# Varying a minibinder against a SUF system Fe-S cluster assembly protein

Our target is a SUF system Fe-S cluster assembly protein from Rhodospirillales.

Target sequence: MDDRTNERDRLEVAPAPQTGADFAHPYLGGFGEKQAEEGMQALSGDILPEGATVASPDAVEAALRTVHDPEIPVNIYDLGLIYACEVDEKGDCDITMTLTAPACPVAGEMPQQVADAVAAVEGIGVVCVTLTWTPPWRPEMMSEDAKMALDFF

Starting binder sequence: SYMEEVLKEFREVILKVFKLLEENGYEAREEAKDMIVDFLEKVPNLSKELIKAMFKTVSELIEENKLSSAYYSAFVAALFRHKEKLERKKRNQ

This is the structural model for those sequences.
Amino acid sequence: MDDRTNERDRLEVAPAPQTGADFAHPYLGGFGEKQAEEGMQALSGDILPEGATVASPDAVEAALRTVHDPEIPVNIYDLGLIYACEVDEKGDCDITMTLTAPACPVAGEMPQQVADAVAAVEGIGVVCVTLTWTPPWRPEMMSEDAKMALDFF
Amino acid sequence: SYMEEVLKEFREVILKVFKLLEENGYEAREEAKDMIVDFLEKVPNLSKELIKAMFKTVSELIEENKLSSAYYSAFVAALFRHKEKLERKKRNQ
Repeated sequence: MDDRTNERDRLEVAPAPQTGADFAHPYLGGFGEKQAEEGMQALSGDILPEGATVASPDAVEAALRTVHDPEIPVNIYDLGLIYACEVDEKGDCDITMTLTAPACPVAGEMPQQVADAVAAVEGIGVVCVTLTWTPPWRPEMMSEDAKMALDFF
Repeated sequence: SYMEEVLKEFREVILKVFKLLEENGYEAREEAKDMIVDFLEKVPNLSKELIKAMFKTVSELIEENKLSSAYYSAFVAALFRHKEKLERKKRNQ
């Protein structure tokens, strides 16, 4: 959980061509349009009753797999759009995600769709989904299953 | 070589797609995807090696033109659209 501070352990796989650490640079939405603001949040759910069993990570992952990108017919978990997902001992869930098509009118609704889907999981309390553009999404972030679907077997 | 000729034409199509999207914004996304699909349909042997080279070409063009990751999603969406069309043709055979 655990070695995230040394995320650079995968650095030999794919160089990151984008300068995602520089938030002073205006990030133009794809196609020259403005996009949803960095750090916007979507909230869902209610405080989990005391004594309730907190959901497993697998249950949250399953919920994330029910949410699909409006342009790419792949669930957002397999697309690699979830950068962080943590559930605390109270069942509250903090999710950090990005989008593939920030200029899409319905893409701005994705963080709320994610919050709602996770909040519906038994054992989850309050869900907060935070949108980030750093690092920018790249196709290499997709799961191996999603990448294989693109290779035309 | 065949692959080099295909990638040269592909590069030209992608540059036109990028220009279309820069000039017309999100409203042109369906036309952009159709342009890519139309090109893919003309490639009779779309191998895994060729697709990987196409991804590399798109990555290089995005970096060279300092474009956002949204320009990746148009190509990825077009690939899935092309696959869906191929699956539909197989079922109609």

Every structure and outcome we discuss is a computational prediction, and none comes from an experiment.

## 1. E84Q

The predicted change in binding for E84Q is essentially none. On binder helix 4, both glutamate and glutamine only graze the target's Pro73, so the charge here seems to matter little. The starting design remains our template, the best design so far, on which each variant is built and against which it is judged.

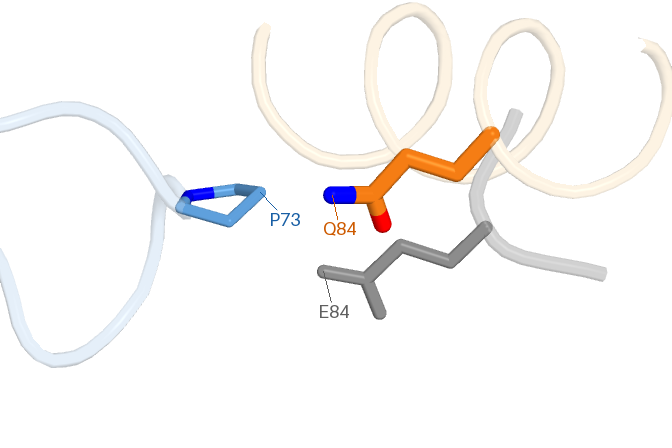
E84Q near target Pro73, with the old side chain gray, the new one orange and the target blue. Only one of the repeated predictions is pictured each time, with dashes for its possible hydrogen bonds; some don't hold up in repeat predictions, and the text doesn't count them.

## 2. I51K

The I51K variant is predicted to bind far more tightly than the template. On helix 3, isoleucine simply rests against the target's Asp151. Lysine forms a salt bridge with that aspartate, hydrogen-bonds to its backbone and lies against target Phe152. The pose shifts, bringing binder Met54 and Phe55 onto target Phe152 and Phe153, respectively. Pairing opposite charges probably drives the gain, and we keep I51K.

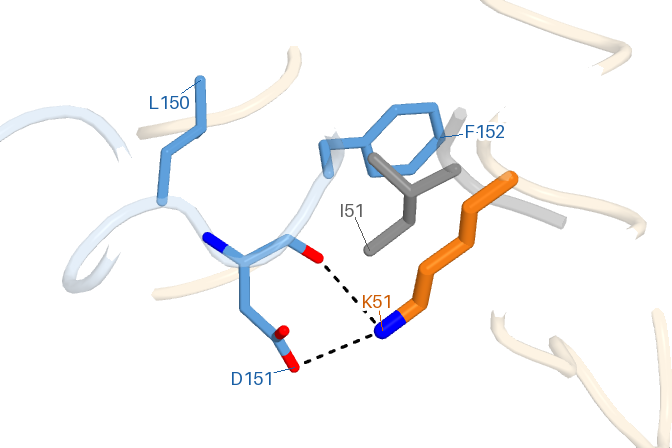
I51K beside target Leu150, Asp151 and Phe152.

## 3. F55L

Here is the binder carrying F55L, which matches the template in predicted binding. This helix 3 position keeps target Pro139 but trades Glu140 and Phe153 for Phe152. Binder Lys48 picks up target Phe153, perhaps compensating for the smaller side chain. We stay with Phe55.

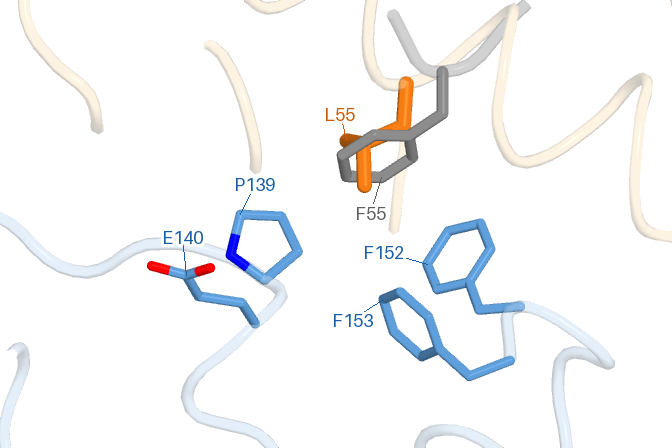
F55L with target Pro139, Glu140, Phe152 and Phe153.

## 4. K51T

We evaluate K51T, and it hurts predicted binding. Threonine still touches target Asp151, but the salt bridge, backbone hydrogen bond and Phe152 contact all go. A short, neutral side chain apparently cannot stand in for lysine, which stays.

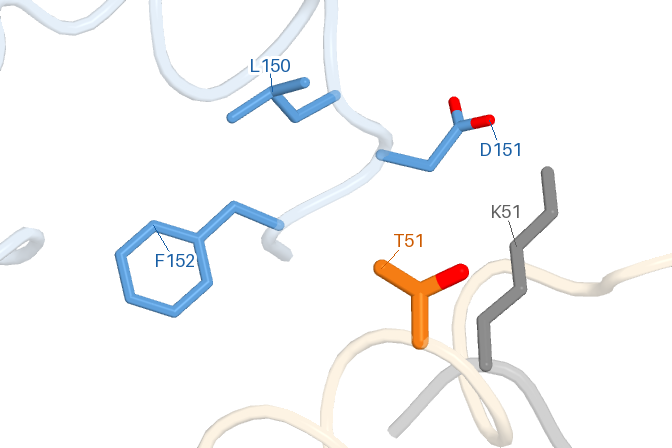
K51T beside target Leu150, Asp151 and Phe152.

## 5. A70S

For A70S, binding is expected to rise. Alanine on helix 4 sits against target Gly30 and Phe31, whereas serine, in a shifted pose, brushes Thr100, Ala101 and Pro102. Binder Ser73 gains target Trp137, while binder Leu21 and Tyr71 leave target Phe31. Serine's own contacts are so light that the benefit may come from the repositioning. A70S joins the template.

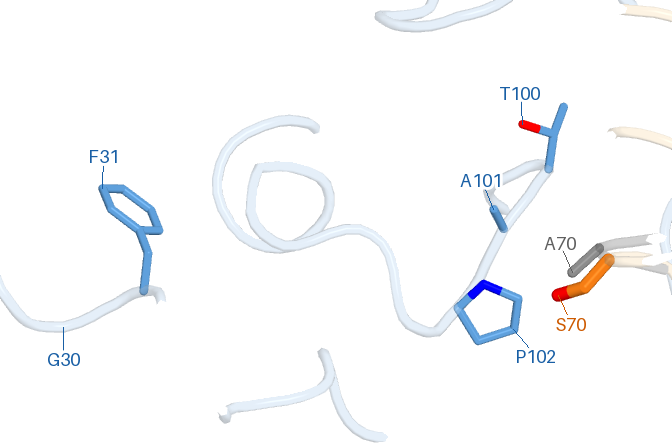
A70S with target Gly30, Phe31, Thr100, Ala101 and Pro102.

## 6. V76M

The predicted change for V76M is a large decrease in binding. Valine on helix 4 nestles among target Ile72, Trp137 and Pro139. Methionine loses Trp137 and reaches Met142, Leu150 and Phe152 as the pose moves. Touching more residues need not mean fitting better, and the longer chain probably disturbs a snug site. Val76 stays.

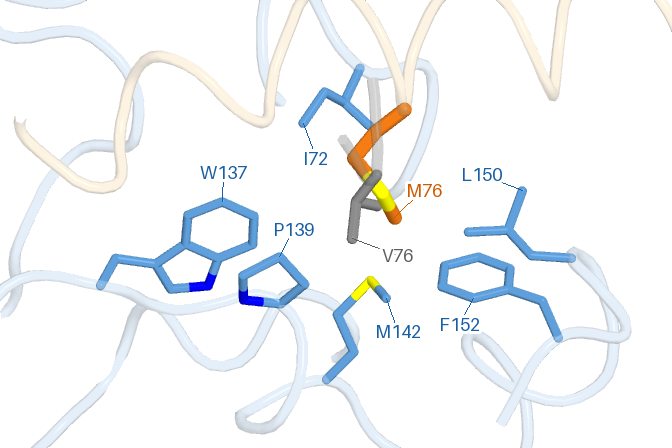
V76M among target Ile72, Trp137, Pro139, Met142, Leu150 and Phe152.

## 7. A77L

The modelled complex with A77L is far weaker than with the template. Alanine on helix 4 lies just within reach of target Glu71 and Ile72. Leucine may be too bulky there, but the variant cannot be placed reliably, so crowding is only a guess. We keep alanine.

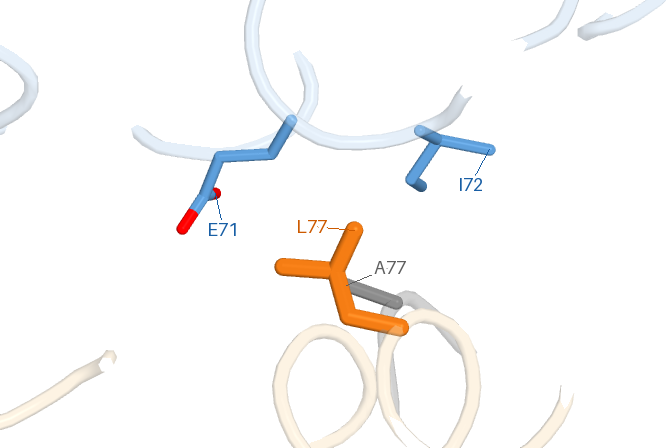
A77L laid onto the earlier design's pose, near target Glu71 and Ile72.

## 8. S69A

Now take the binder carrying S69A, which is predicted to bind about as well as the template. Serine on helix 4 leans on target Trp137, and alanine keeps that contact while adding Pro136. The hydroxyl looks dispensable, but the template is unchanged.

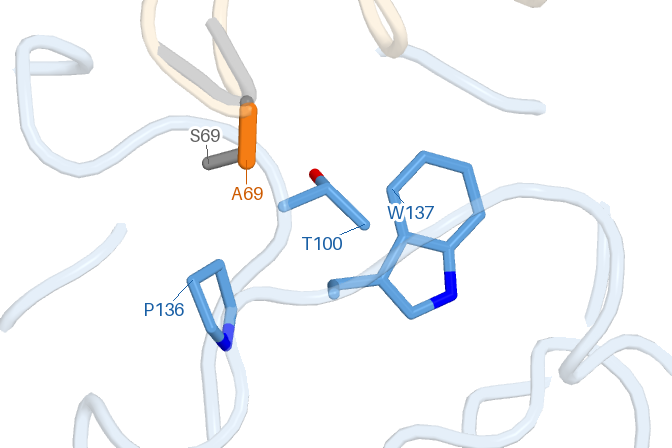
S69A near target Thr100, Pro136 and Trp137, with the old binder laid onto the new pose.

## 9. S69H

When we evaluate S69H, it neither helps nor hurts computed binding. Histidine exchanges target Trp137 for Pro136. Elsewhere, binder Phe80 gains target Ala149 and binder Met54 loses target Phe152. These trades seem to balance, and serine remains.

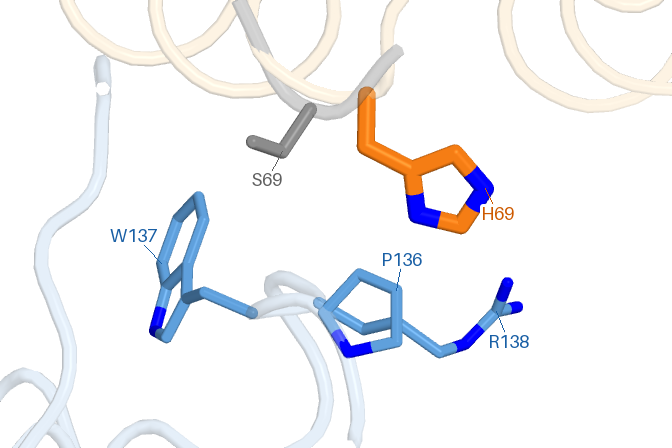
S69H near target Pro136, Trp137 and Arg138, with the old binder laid onto the new pose.

## 10. K83V

For K83V, binding is expected to fall sharply. Lysine on helix 4 lies against target Ala149 and hydrogen-bonds to its backbone. Valine's side chain cannot make that bond and suits a helix less well. Either could matter, though we have no trustworthy pose to check. Lys83 stays.

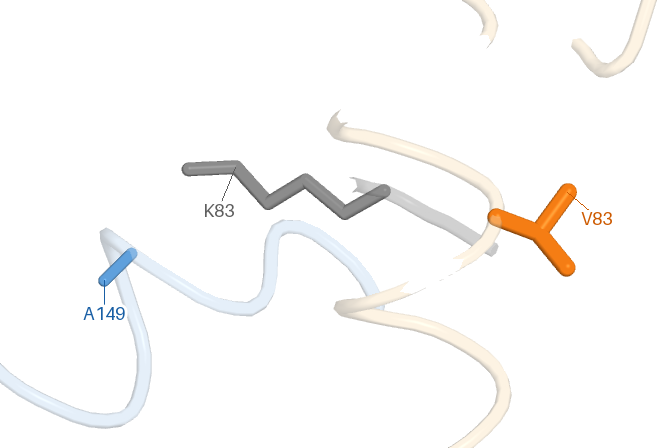
K83V laid onto the earlier design's pose, near target Ala149.

## 11. K52H

The computed change in binding for K52H is negligible. Lysine on helix 3 rests on target Phe153, while histidine, after a shift in pose, only skims Phe152. That particular lysine contact therefore seems nonessential. The template stands.

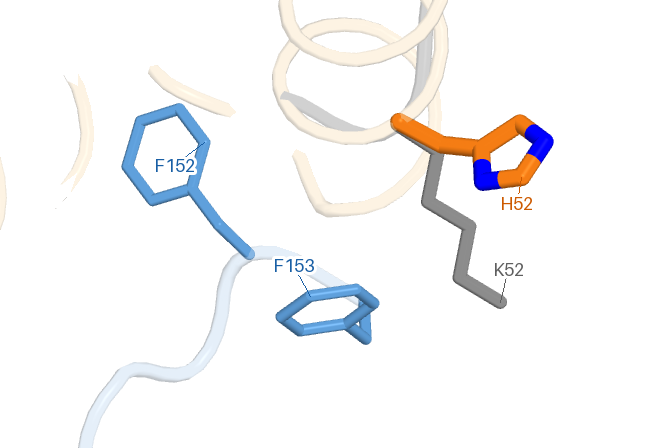
K52H beside target Phe152 and Phe153.

## 12. S69F

The S69F variant is predicted to bind less tightly than the template. Phenylalanine leaves target Trp137 for Pro102 and Pro136, and the pose moves. Histidine also gives up Trp137, without penalty, so the larger, more hydrophobic ring is the likelier problem. We retain serine.

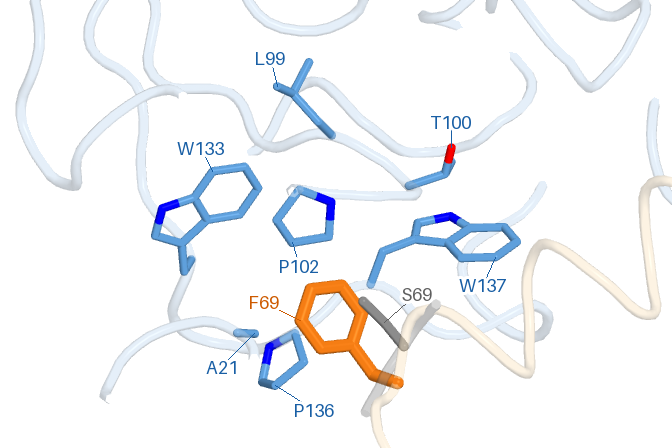
S69F near target Pro102, Pro136, Trp137 and their neighbors, with the old binder laid onto the new pose.

## 13. Y72A

Here we have the binder carrying Y72A, which underperforms the template in predicted binding. Tyrosine on helix 4 spans target Trp137, Arg138 and Pro139, but alanine reaches only Pro139. As the pose shifts, binder Met54, Phe55 and Leu79 lose contacts with the target's terminal phenylalanines. The broad ring plausibly steadies the arrangement, and it stays.

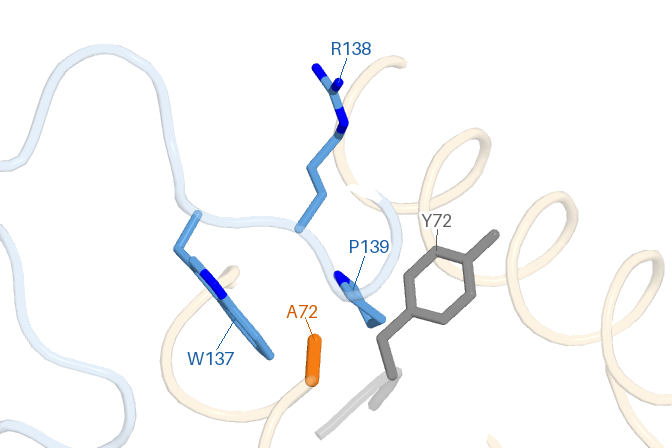
Y72A with target Trp137, Arg138 and Pro139.

## 14. K52Y

On evaluation, K52Y hurts modelled binding. Lysine's contact with target Phe153 disappears, and tyrosine finds no stable partner in the shifted pose. Since histidine loses the same contact harmlessly, the contacts do not fully explain this result. Lys52 remains.

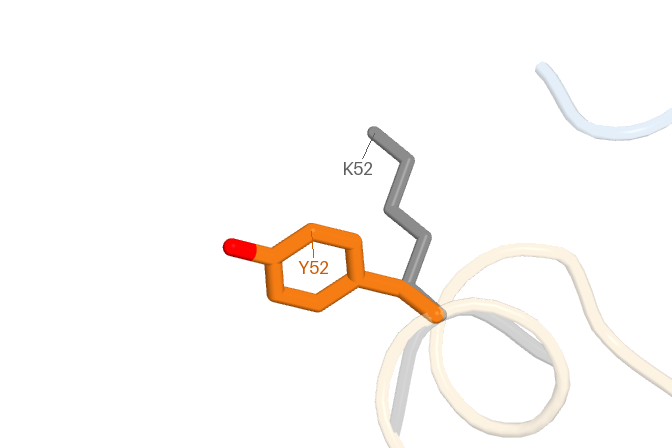
K52Y with the old binder laid onto the new pose and no target residue near enough to draw.

## 15. S73T

For S73T, binding is expected to fall. On helix 4, both residues hydrogen-bond to the backbone of target Thr100. Threonine adds target Glu71 and Ile72, but both it and binder Val76 lose target Trp137. One extra methyl group may be enough to push the helix away from that tryptophan. We keep Ser73.

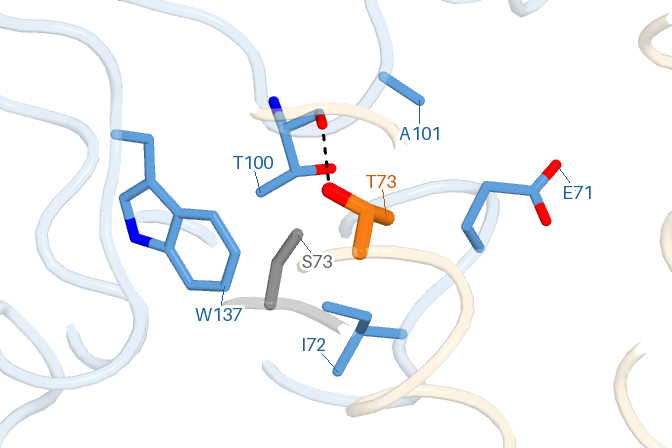
S73T among target Glu71, Ile72, Thr100, Ala101 and Trp137.

## 16. H82Y

The predicted change for H82Y is an increase in binding. Histidine on helix 4 has no consistent contact with the target, while tyrosine just reaches its Phe152. The pose adjusts, with binder Phe80 gaining target Ala149 and binder Met54 losing target Phe152. Given such a light aromatic contact, the benefit may be partly indirect. H82Y enters the template.

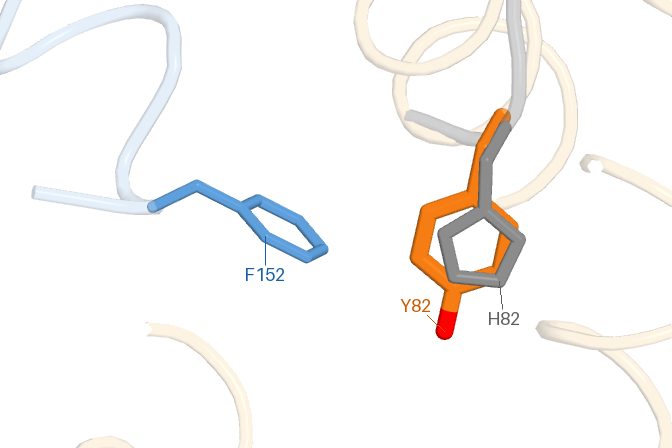
H82Y near target Phe152.

## 17. K51L

The complex with K51L is predicted to be far weaker than with the template. Leucine preserves the packing against target Phe152 but cannot form the salt bridge to Asp151. Together with isoleucine and threonine, it points to the positive charge as the important feature. Lys51 stays.

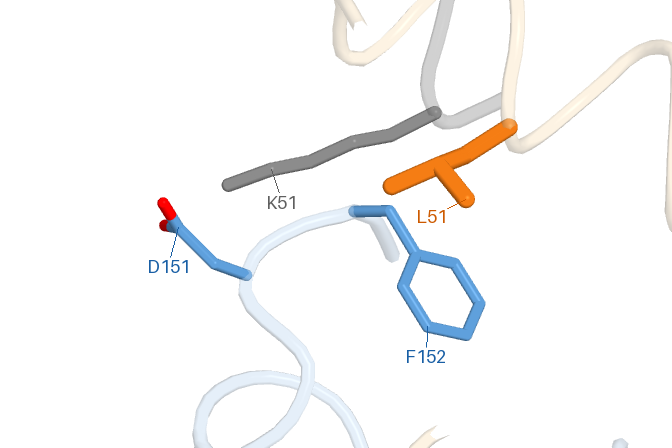
K51L beside target Asp151 and Phe152.

## 18. Y82M

Consider the binder carrying Y82M, which falls far below the template in predicted binding. Methionine loses tyrosine's light touch on target Phe152, and the pose shifts, although binder Lys51 gains a hydrogen bond to the backbone of target Asp151. These contacts hardly explain so large a drop. We keep tyrosine.

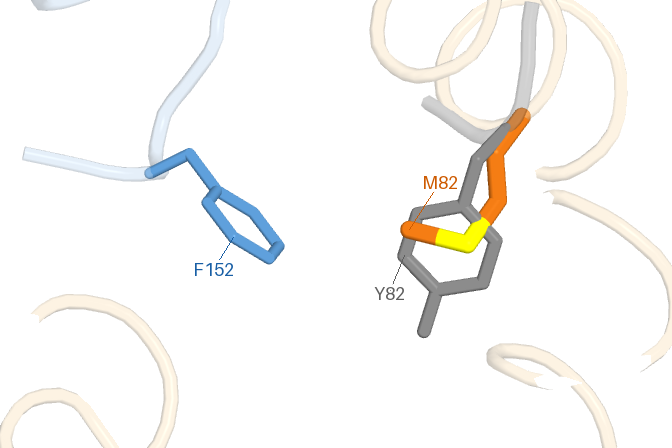
Y82M near target Phe152, with the old binder laid onto the new pose.

## What this target wants

The best design carries I51K, A70S and H82Y. It is predicted to bind far better than the start, with a confidently modelled interface.

Final sequence: SYMEEVLKEFREVILKVFKLLEENGYEAREEAKDMIVDFLEKVPNLSKELKKAMFKTVSELIEENKLSSSYYSAFVAALFRYKEKLERKKRNQ

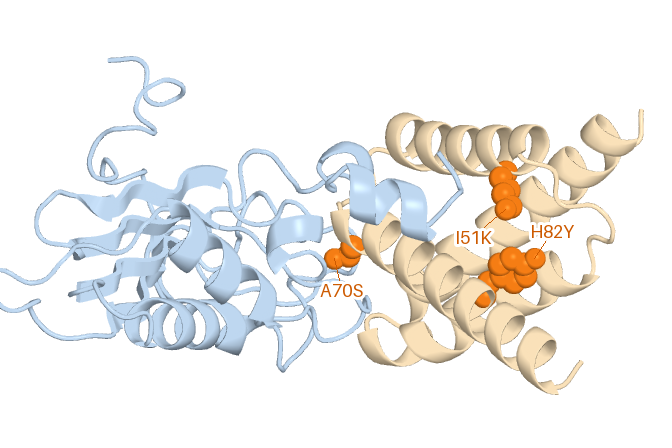
The whole final complex, with the target pale blue, the binder pale orange and side chains that differ from the start as orange spheres.

So what do the predictions favor? On binder helix 3, they favor lysine at 51, facing target Asp151. On helix 4, they favor a close fit around target Trp137 and Pro139, with a small serine at 73, a compact valine at 76 and a broad tyrosine at 72. They also prefer serine at 70, alanine at 77, tyrosine at 82, and lysine at 83 to reach the backbone of target Ala149.

Binder Leu79 and Phe80 cover hydrophobic surface around target Leu150, and binder Arg29 and Lys33 form salt bridges with target Glu71, though no mutation tests these positions.

The predictions argue against neutral replacements at 51, added bulk at 73, 76 or 77, and cutting back the side chains at 72 or 83. They also disfavor methionine at 82. Positions 52 and 69 are more forgiving, since both accept histidine, but tyrosine at 52 and phenylalanine at 69 each lower predicted binding.